Nanobody design against a Pseudomonas LuxR family transcriptional regulator

Target sequence: MALAARLTGREVTVARLVAQGLSSKRIARELGISDLTVRKHRENVLRKLELCDTAHVAVCWPLIARVLQSDAAADPTIF

Starting nanobody (the binder), numbered sequentially like the target: QVQLQESGGGLVQPGGSLRLSCAASGLIPGFRVMSWYRQAPGKERELVATTIGGGVLIQYADSVKGRFTISRDNAKNTVSLQMNSLKPEDTAVYYCNLIELRGSRLEDYWGQGTQVTVSS

Every structure here is a prediction and every outcome is inferred from those predictions, with nothing measured.

Trial 1. Binder T50 in CDR2 grazes target V67, and I99 in CDR3 packs against target L63. What do T50D and I99Y do to the starting design? Result: the variant ranks better and becomes the incumbent. D50 forms a salt bridge with target R66 and packs on V67, while Y99 stays on L63. Binder Y37 and Q59 also gain hydrogen bonds to R66, although F31 and V56 shed some packing. The polar network around the arginine may explain the gain, but neither substitution is tested alone.

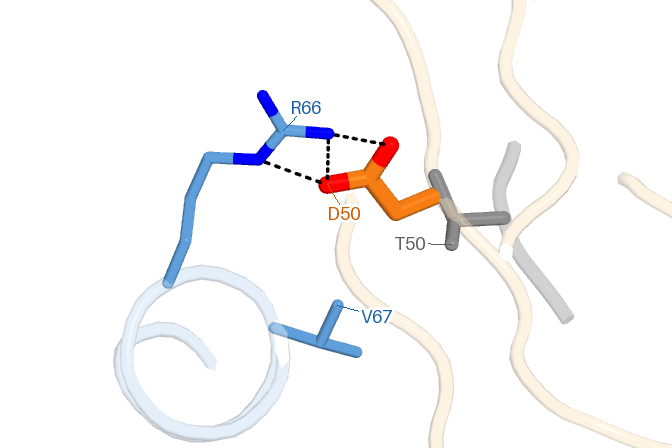
T50D beside target R66 and V67, with the old side chain gray, the new one orange and target residues blue. The close-ups each come from a single predicted structure, whose polar contacts are dashed; the discussion ignores those that don't recur across predictions.

Trial 2. Binder F31 in CDR1 lies against target L49, L51, C60 and I64, with a backbone hydrogen bond to E50. In CDR2, I52 rests on target I64 and V67. How does the complex respond to F31Y and I52T? Result: the pair ranks far worse, with no reliable pose. Both substitutions bring a hydroxyl to a hydrophobic surface, where burial without a hydrogen-bond partner is likely to be costly.

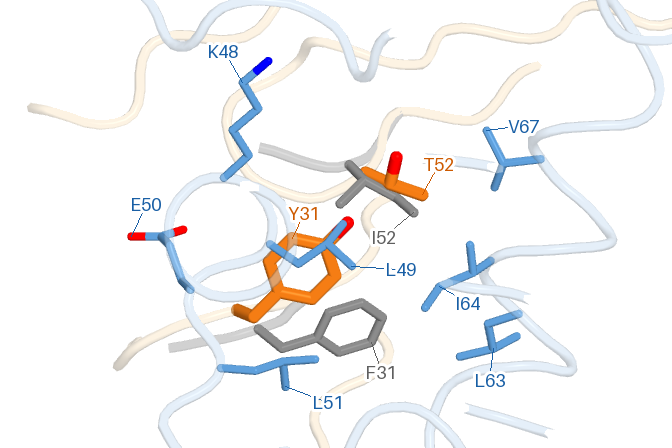
F31Y and I52T near target L49, L51, I64 and V67, with the designs superimposed.

Trial 3. Binder D50 pairs with target R66 and packs on V67, while I58 in CDR2 only brushes target V67 and S70. What follows from D50T and I58T? Result: the ranking is about the same, and the incumbent stays. T50 keeps the V67 packing and T58 remains peripheral, but the salt bridge and binder Y37's hydrogen bond to R66 disappear. The salt bridge therefore seems dispensable, unless T58 compensates for its loss.

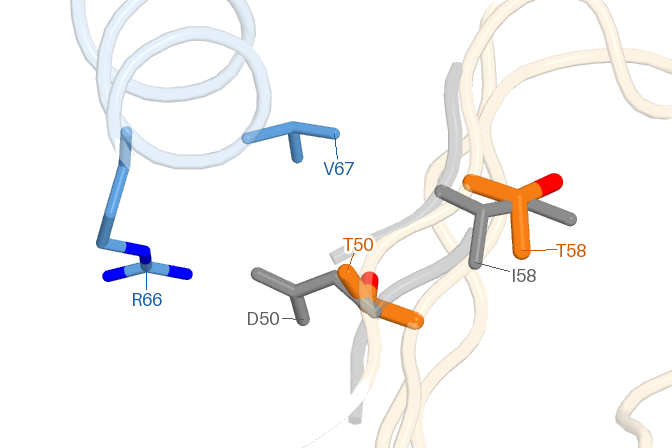
D50T and I58T with target R66 and V67.

Trial 4. Binder I52 contacts target I64 and V67. Its CDR2 neighbor V56 packs on target A4, L7 and K48 and makes a backbone hydrogen bond with L7. How do I52Y and V56Y fare? Result: they are predicted to destabilize the complex greatly, and the binder cannot be placed with confidence. Two rigid rings may be more than this stretch of CDR2 can fit against the target.

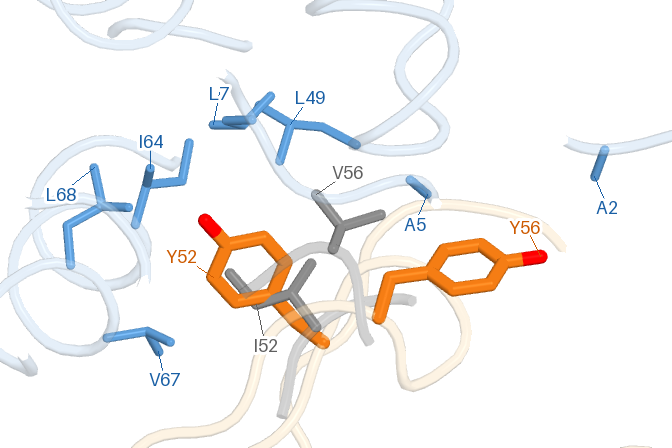
V56Y and I52Y among target L7, L49, I64, V67 and L68.

Trial 5. In CDR3, binder Y99 packs on target L63 and G103 skims target H56. Where do Y99I and G103A leave the design? Result: it ranks worse. I99 still meets L63, A103 has no steady contact, and binder L106 loses target C60 while V56 gains target R6. The loop may sit less well without the tyrosine's bulk or the glycine's flexibility.

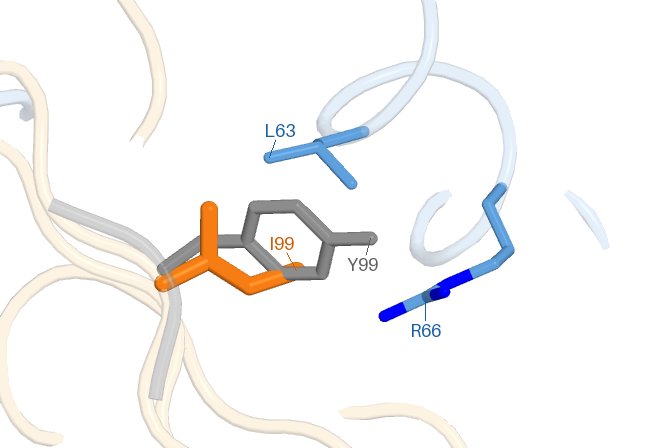
Y99I next to target L63 and R66.

Trial 6. Binder F31 covers target L49, L51, C60 and I64, and S104 in CDR3 hydrogen-bonds to target H56. What is the effect of F31L with S104R? Result: the variant falls far below the incumbent and yields no dependable pose. Leucine is hydrophobic but may not fill the space of a flat ring, and arginine may be too long to replace serine beside the histidine.

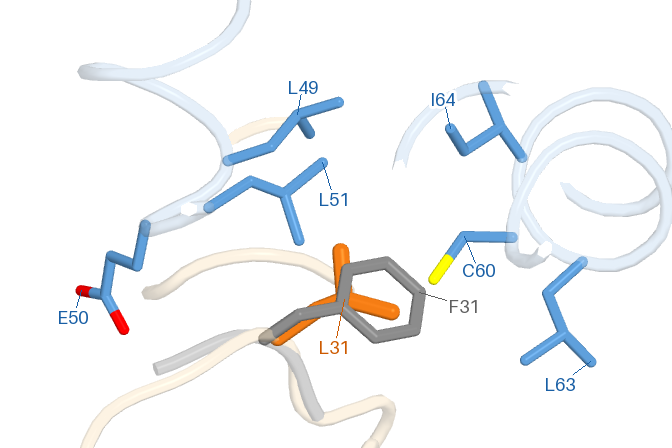
F31L with target L49, L51, C60, L63 and I64.

Trial 7. Binder F31 and I52 both lean on target I64, L57 in CDR2 packs on target L7, V67 and L68, and L106 in CDR3 lies on target V59, C60 and L63. What happens with F31A, I52V, L57V and L106A together? Result: a large destabilization is predicted, and no pose is convincing. Every substitution shortens a hydrophobic side chain, probably stripping packing from all three loops at once.

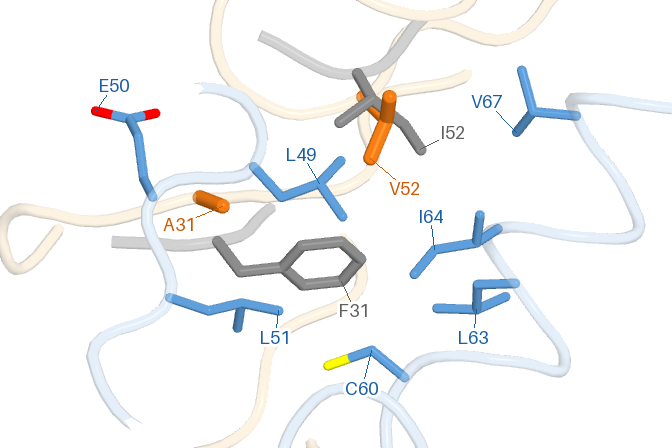
F31A and I52V facing target L49, L51, I64 and V67, with the designs superimposed.

Trial 8. Binder V33 in CDR1 packs on target L63, and L57 on target L7, V67 and L68. How do V33S and L57I compare with the incumbent? Result: they rank far worse, leaving the binder's position uncertain. Serine offers little to a leucine surface, and isoleucine branches closer to the backbone than leucine does. Either change could disturb the fit.

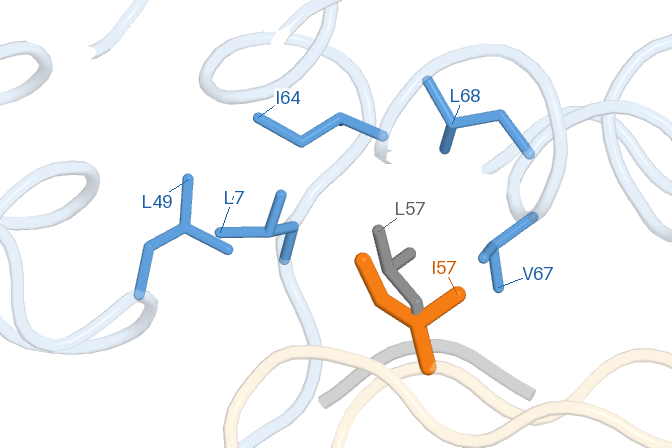
L57I near target L7, V67 and L68, with the designs superimposed.

Trial 9. Binder I58 lies at the margin near target V67 and S70, while L101 in CDR3 packs on target H56 and C60. What comes of I58R and L101F? Result: the design ranks worse. F101 extends its reach to target L51 and V59, and R58 stays marginal. In CDR2, however, V56 trades target L7 for A5, L57 loses target V67, and Q59 loses its hydrogen bond to the target R66 backbone. Extra packing in one loop may come at another's expense.

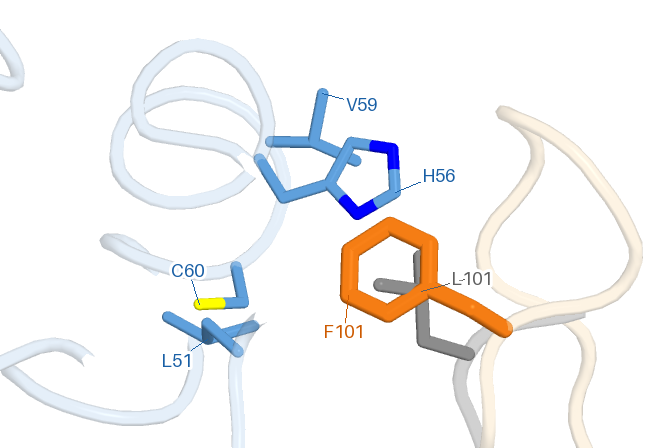
L101F against target L51, H56, V59 and C60.

Trial 10. Binder I52 sits on target I64 and V67, and G103 lightly meets target H56. What do I52E and G103L bring? Result: the complex is predicted to be much less stable, with no trustworthy pose. Burying a carboxylate against hydrophobic side chains is a likely penalty, and leucine may also restrict a loop shape that glycine allows.

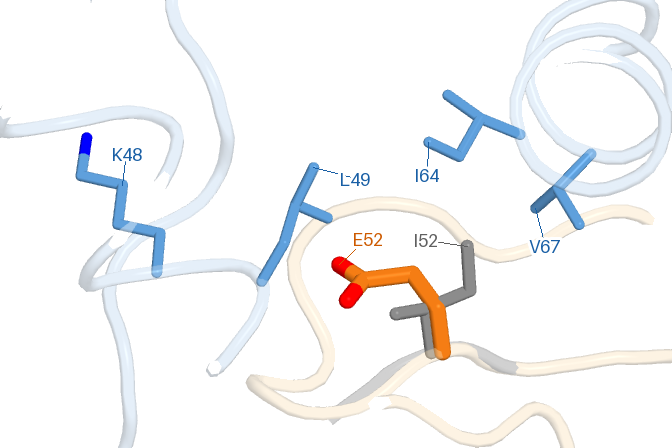
I52E near target L49, I64 and V67, with the designs superimposed.

Trial 11. Binder V56 contacts target A4, L7 and K48, and L101 contacts target H56 and C60. How does the pairing of V56I and L101Q rank? Result: far worse, and the prediction settles on no clear pose. Glutamine puts a polar amide where leucine supplied packing, which seems the more disruptive change, though isoleucine's extra carbon could also crowd the target loop.

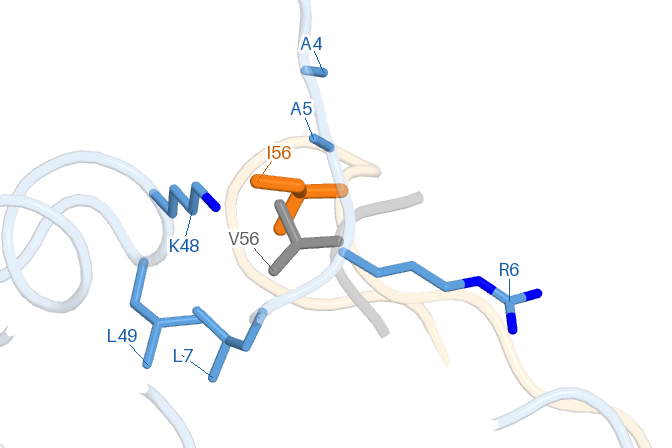
V56I beside target A4, A5, R6, L7 and K48.

Trial 12. Binder S104 hydrogen-bonds to target H56, and L106 spans target V59, C60 and L63. What is the outcome of S104Q and L106G? Result: the ranking drops steeply, and the binding mode is unresolved. Glycine removes the leucine's side-chain packing and may loosen CDR3, while the longer glutamine may not reproduce serine's hydrogen bond.

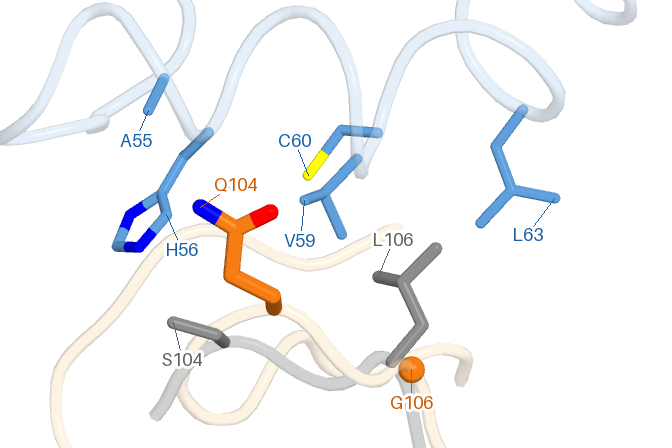
L106G and S104Q near target H56, V59, C60 and L63, with the designs superimposed.

Trial 13. Binder I52 packs on target I64 and V67, with L57 nearby on target L7, V67 and L68. What do I52M and L57I do to this patch? Result: they are predicted to stabilize the complex, and both enter the new incumbent. M52 keeps I64 and V67 and also reaches target L49 and L68, while I57 makes only light contacts. Binder V33 gains target V67, and V56 shifts from target L7 to A5 and R6. Flexible, unbranched methionine plausibly fills space that isoleucine misses. L57I also appears in trial 8, so its effect may depend on its partner, or V33S may be the problem there.

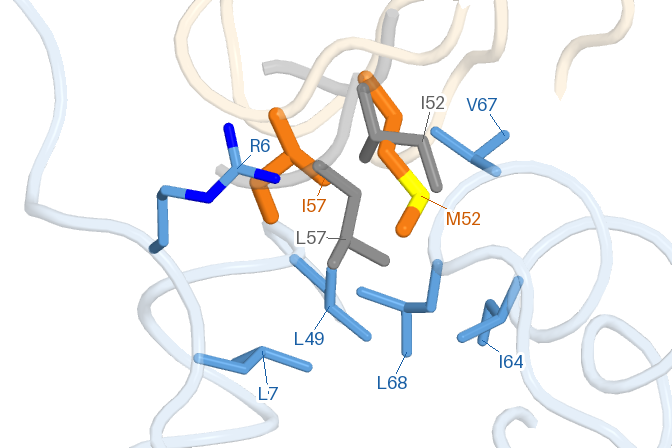
I52M and L57I among target L7, L49, I64, V67 and L68.

Trial 14. Binder S35 in CDR1 just reaches target R66, and G53 in CDR2 brushes target K48 and E50. How do S35L and G53A perform? Result: the variant ranks worse. Both new residues still make only glancing contact. Binder I57 gains target L68, but V33 loses target V67, and Q59 moves from target Q69 to S70. These small shifts give no clear explanation.

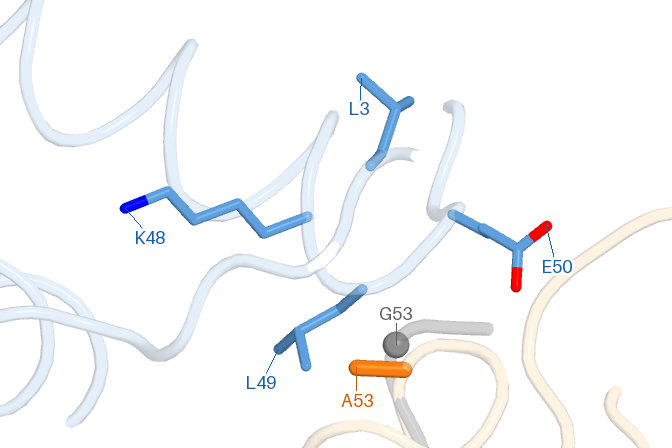
G53A beside target K48, L49 and E50.

Trial 15. Binder D50 engages target R66 and V67, while G103 is at the edge of target H56. What results from D50G and G103K? Result: the substitutions are predicted to destabilize the complex strongly. G50 loses the salt bridge and hardly meets V67, and K103 finds no steady partner. Binder V33 and framework L47 also lose target V67 and R66, respectively. Since trial 3 tolerates threonine at 50, lost packing or the replacement of G103 is a likelier cause than lost charge alone.

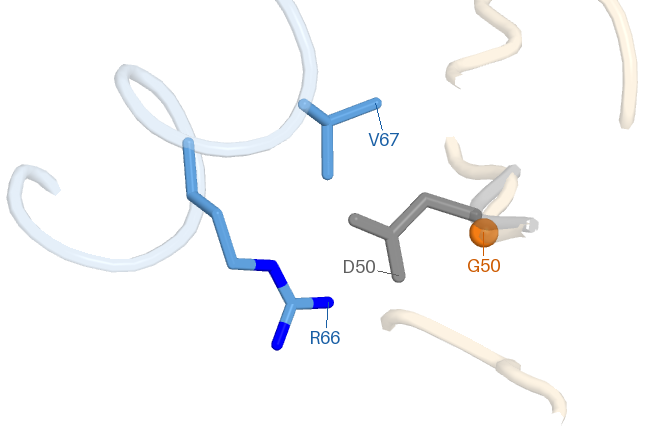
D50G with target R66 and V67.

Trial 16. Binder I28 and R32 in CDR1 and E100 in CDR3 have no steady target contact, and I58 only grazes target V67. What do I28S, R32N, I58T and E100T change? Result: the design ranks better and takes over as incumbent with all four. T58 brushes target V67, S70 and D71, the other three still lack steady contacts, and binder Q59 loses target Q69. The contacts do not explain the gain, which might reflect loop shape instead.

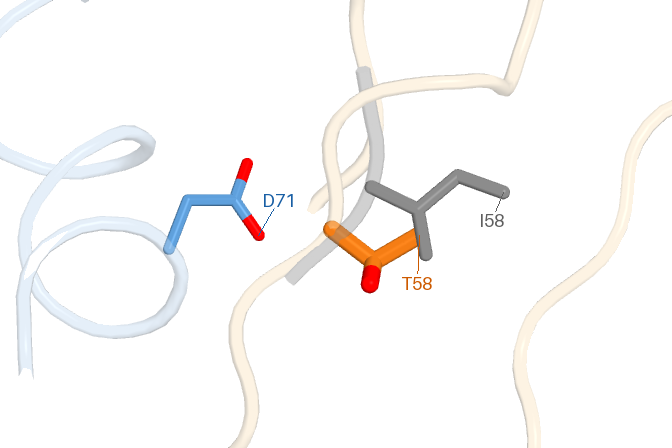
I58T near target D71.

Trial 17. Binder S35 lies within light contact of target R66, and Y99 packs on target L63. How does the interface take S35R and Y99F? Result: the variant ranks far worse and docks in a different pose. R35 forms a salt bridge with target E50, and F99 now packs on target L49 and E50. An arginine near target R66 may disfavor the earlier arrangement through bulk and like charge, though the lost tyrosine hydroxyl could also matter.

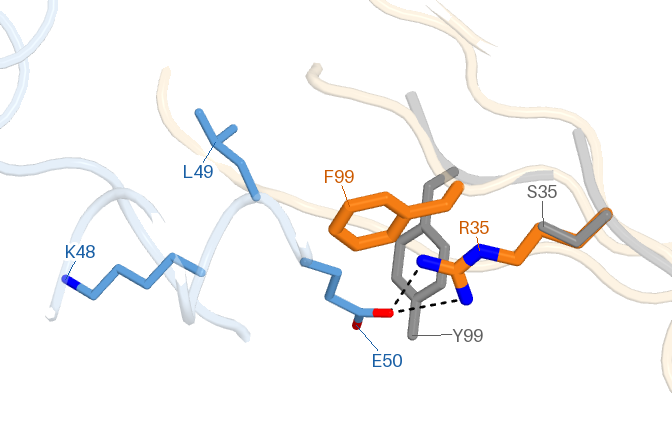
Y99F and S35R with target K48, L49 and E50, with the designs superimposed.

Trial 18. Binder F31 nestles among target L49, L51, C60, L63 and I64, D50 pairs with target R66, T58 skirts target V67, S70 and D71, and S104 hydrogen-bonds to target H56. What about F31N, D50Y, T58V and S104D? Result: the ranking is far worse, and no credible pose emerges. A small polar asparagine in the hydrophobic pocket is an obvious suspect, but the other changes prevent assigning the loss to it.

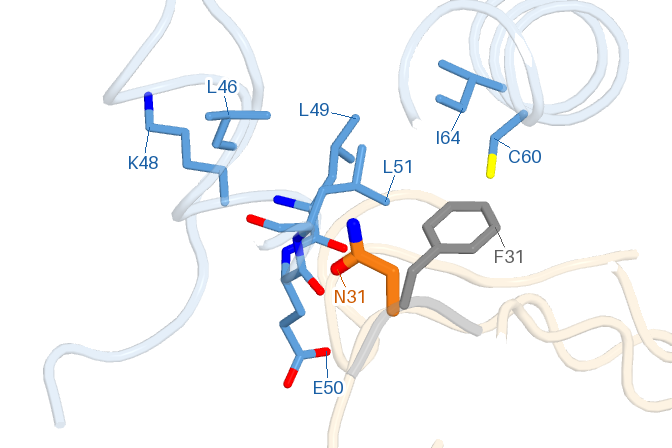
F31N near target L49, L51, C60 and I64, with the designs superimposed.

Trial 19. Binder T58 sits lightly against target V67, S70 and D71, and G103 against target H56. Where do T58D and G103S place the design? Result: far below the incumbent, with a large predicted destabilization. Neither new residue holds a steady contact, and binder M52 loses target L68. Aspartate may be repelled by target D71, and serine may constrain CDR3. Every variant that replaces G103 ranks lower, though each carries another substitution too.

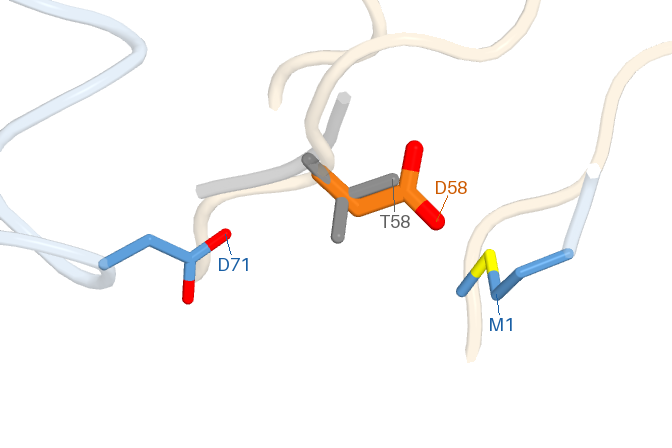
T58D with target M1 and D71.

The best design is the incumbent from trial 16, which carries I28S, R32N, T50D, I52M, L57I, I58T, I99Y and E100T. It ranks far better than the start, and its interface is predicted with confidence.

Final sequence: QVQLQESGGGLVQPGGSLRLSCAASGLSPGFNVMSWYRQAPGKERELVADTMGGGVITQYADSVKGRFTISRDNAKNTVSLQMNSLKPEDTAVYYCNLYTLRGSRLEDYWGQGTQVTVSS

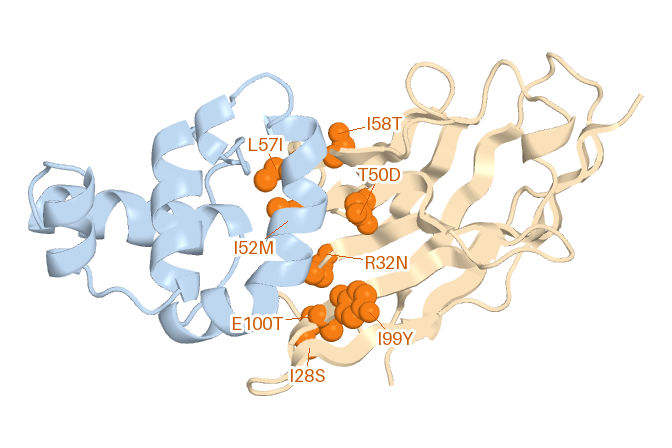
The whole final complex, with the target pale blue, the binder pale orange and side chains that differ from the start as orange spheres.

For this target, the predictions favor broad hydrophobic coverage of L49, L51 and the helical face from V59 to L68. On the binder, that means phenylalanine at 31, which also makes a backbone hydrogen bond to target E50, and flexible methionine at 52, paired with isoleucine at 57. Valine at 33 and tyrosine at 99 cover target L63, leucines at 101 and 106 meet target C60, and valine at 56 rests on the target's A4 to R6 loop.

Polar contacts border this core. Binder D50 and Y37 engage target R66, although threonine at 50 appears tolerable, and the small S104 hydrogen-bonds to target H56. The predictions also favor keeping binder 35 small and glycine at 53 and 103.

They disfavor shortening the core side chains or making them polar, crowding binder 52 and 56 with aromatic rings, and placing like charges near target R66 or D71. Because every trial combines substitutions, these preferences are inferences from patterns across variants.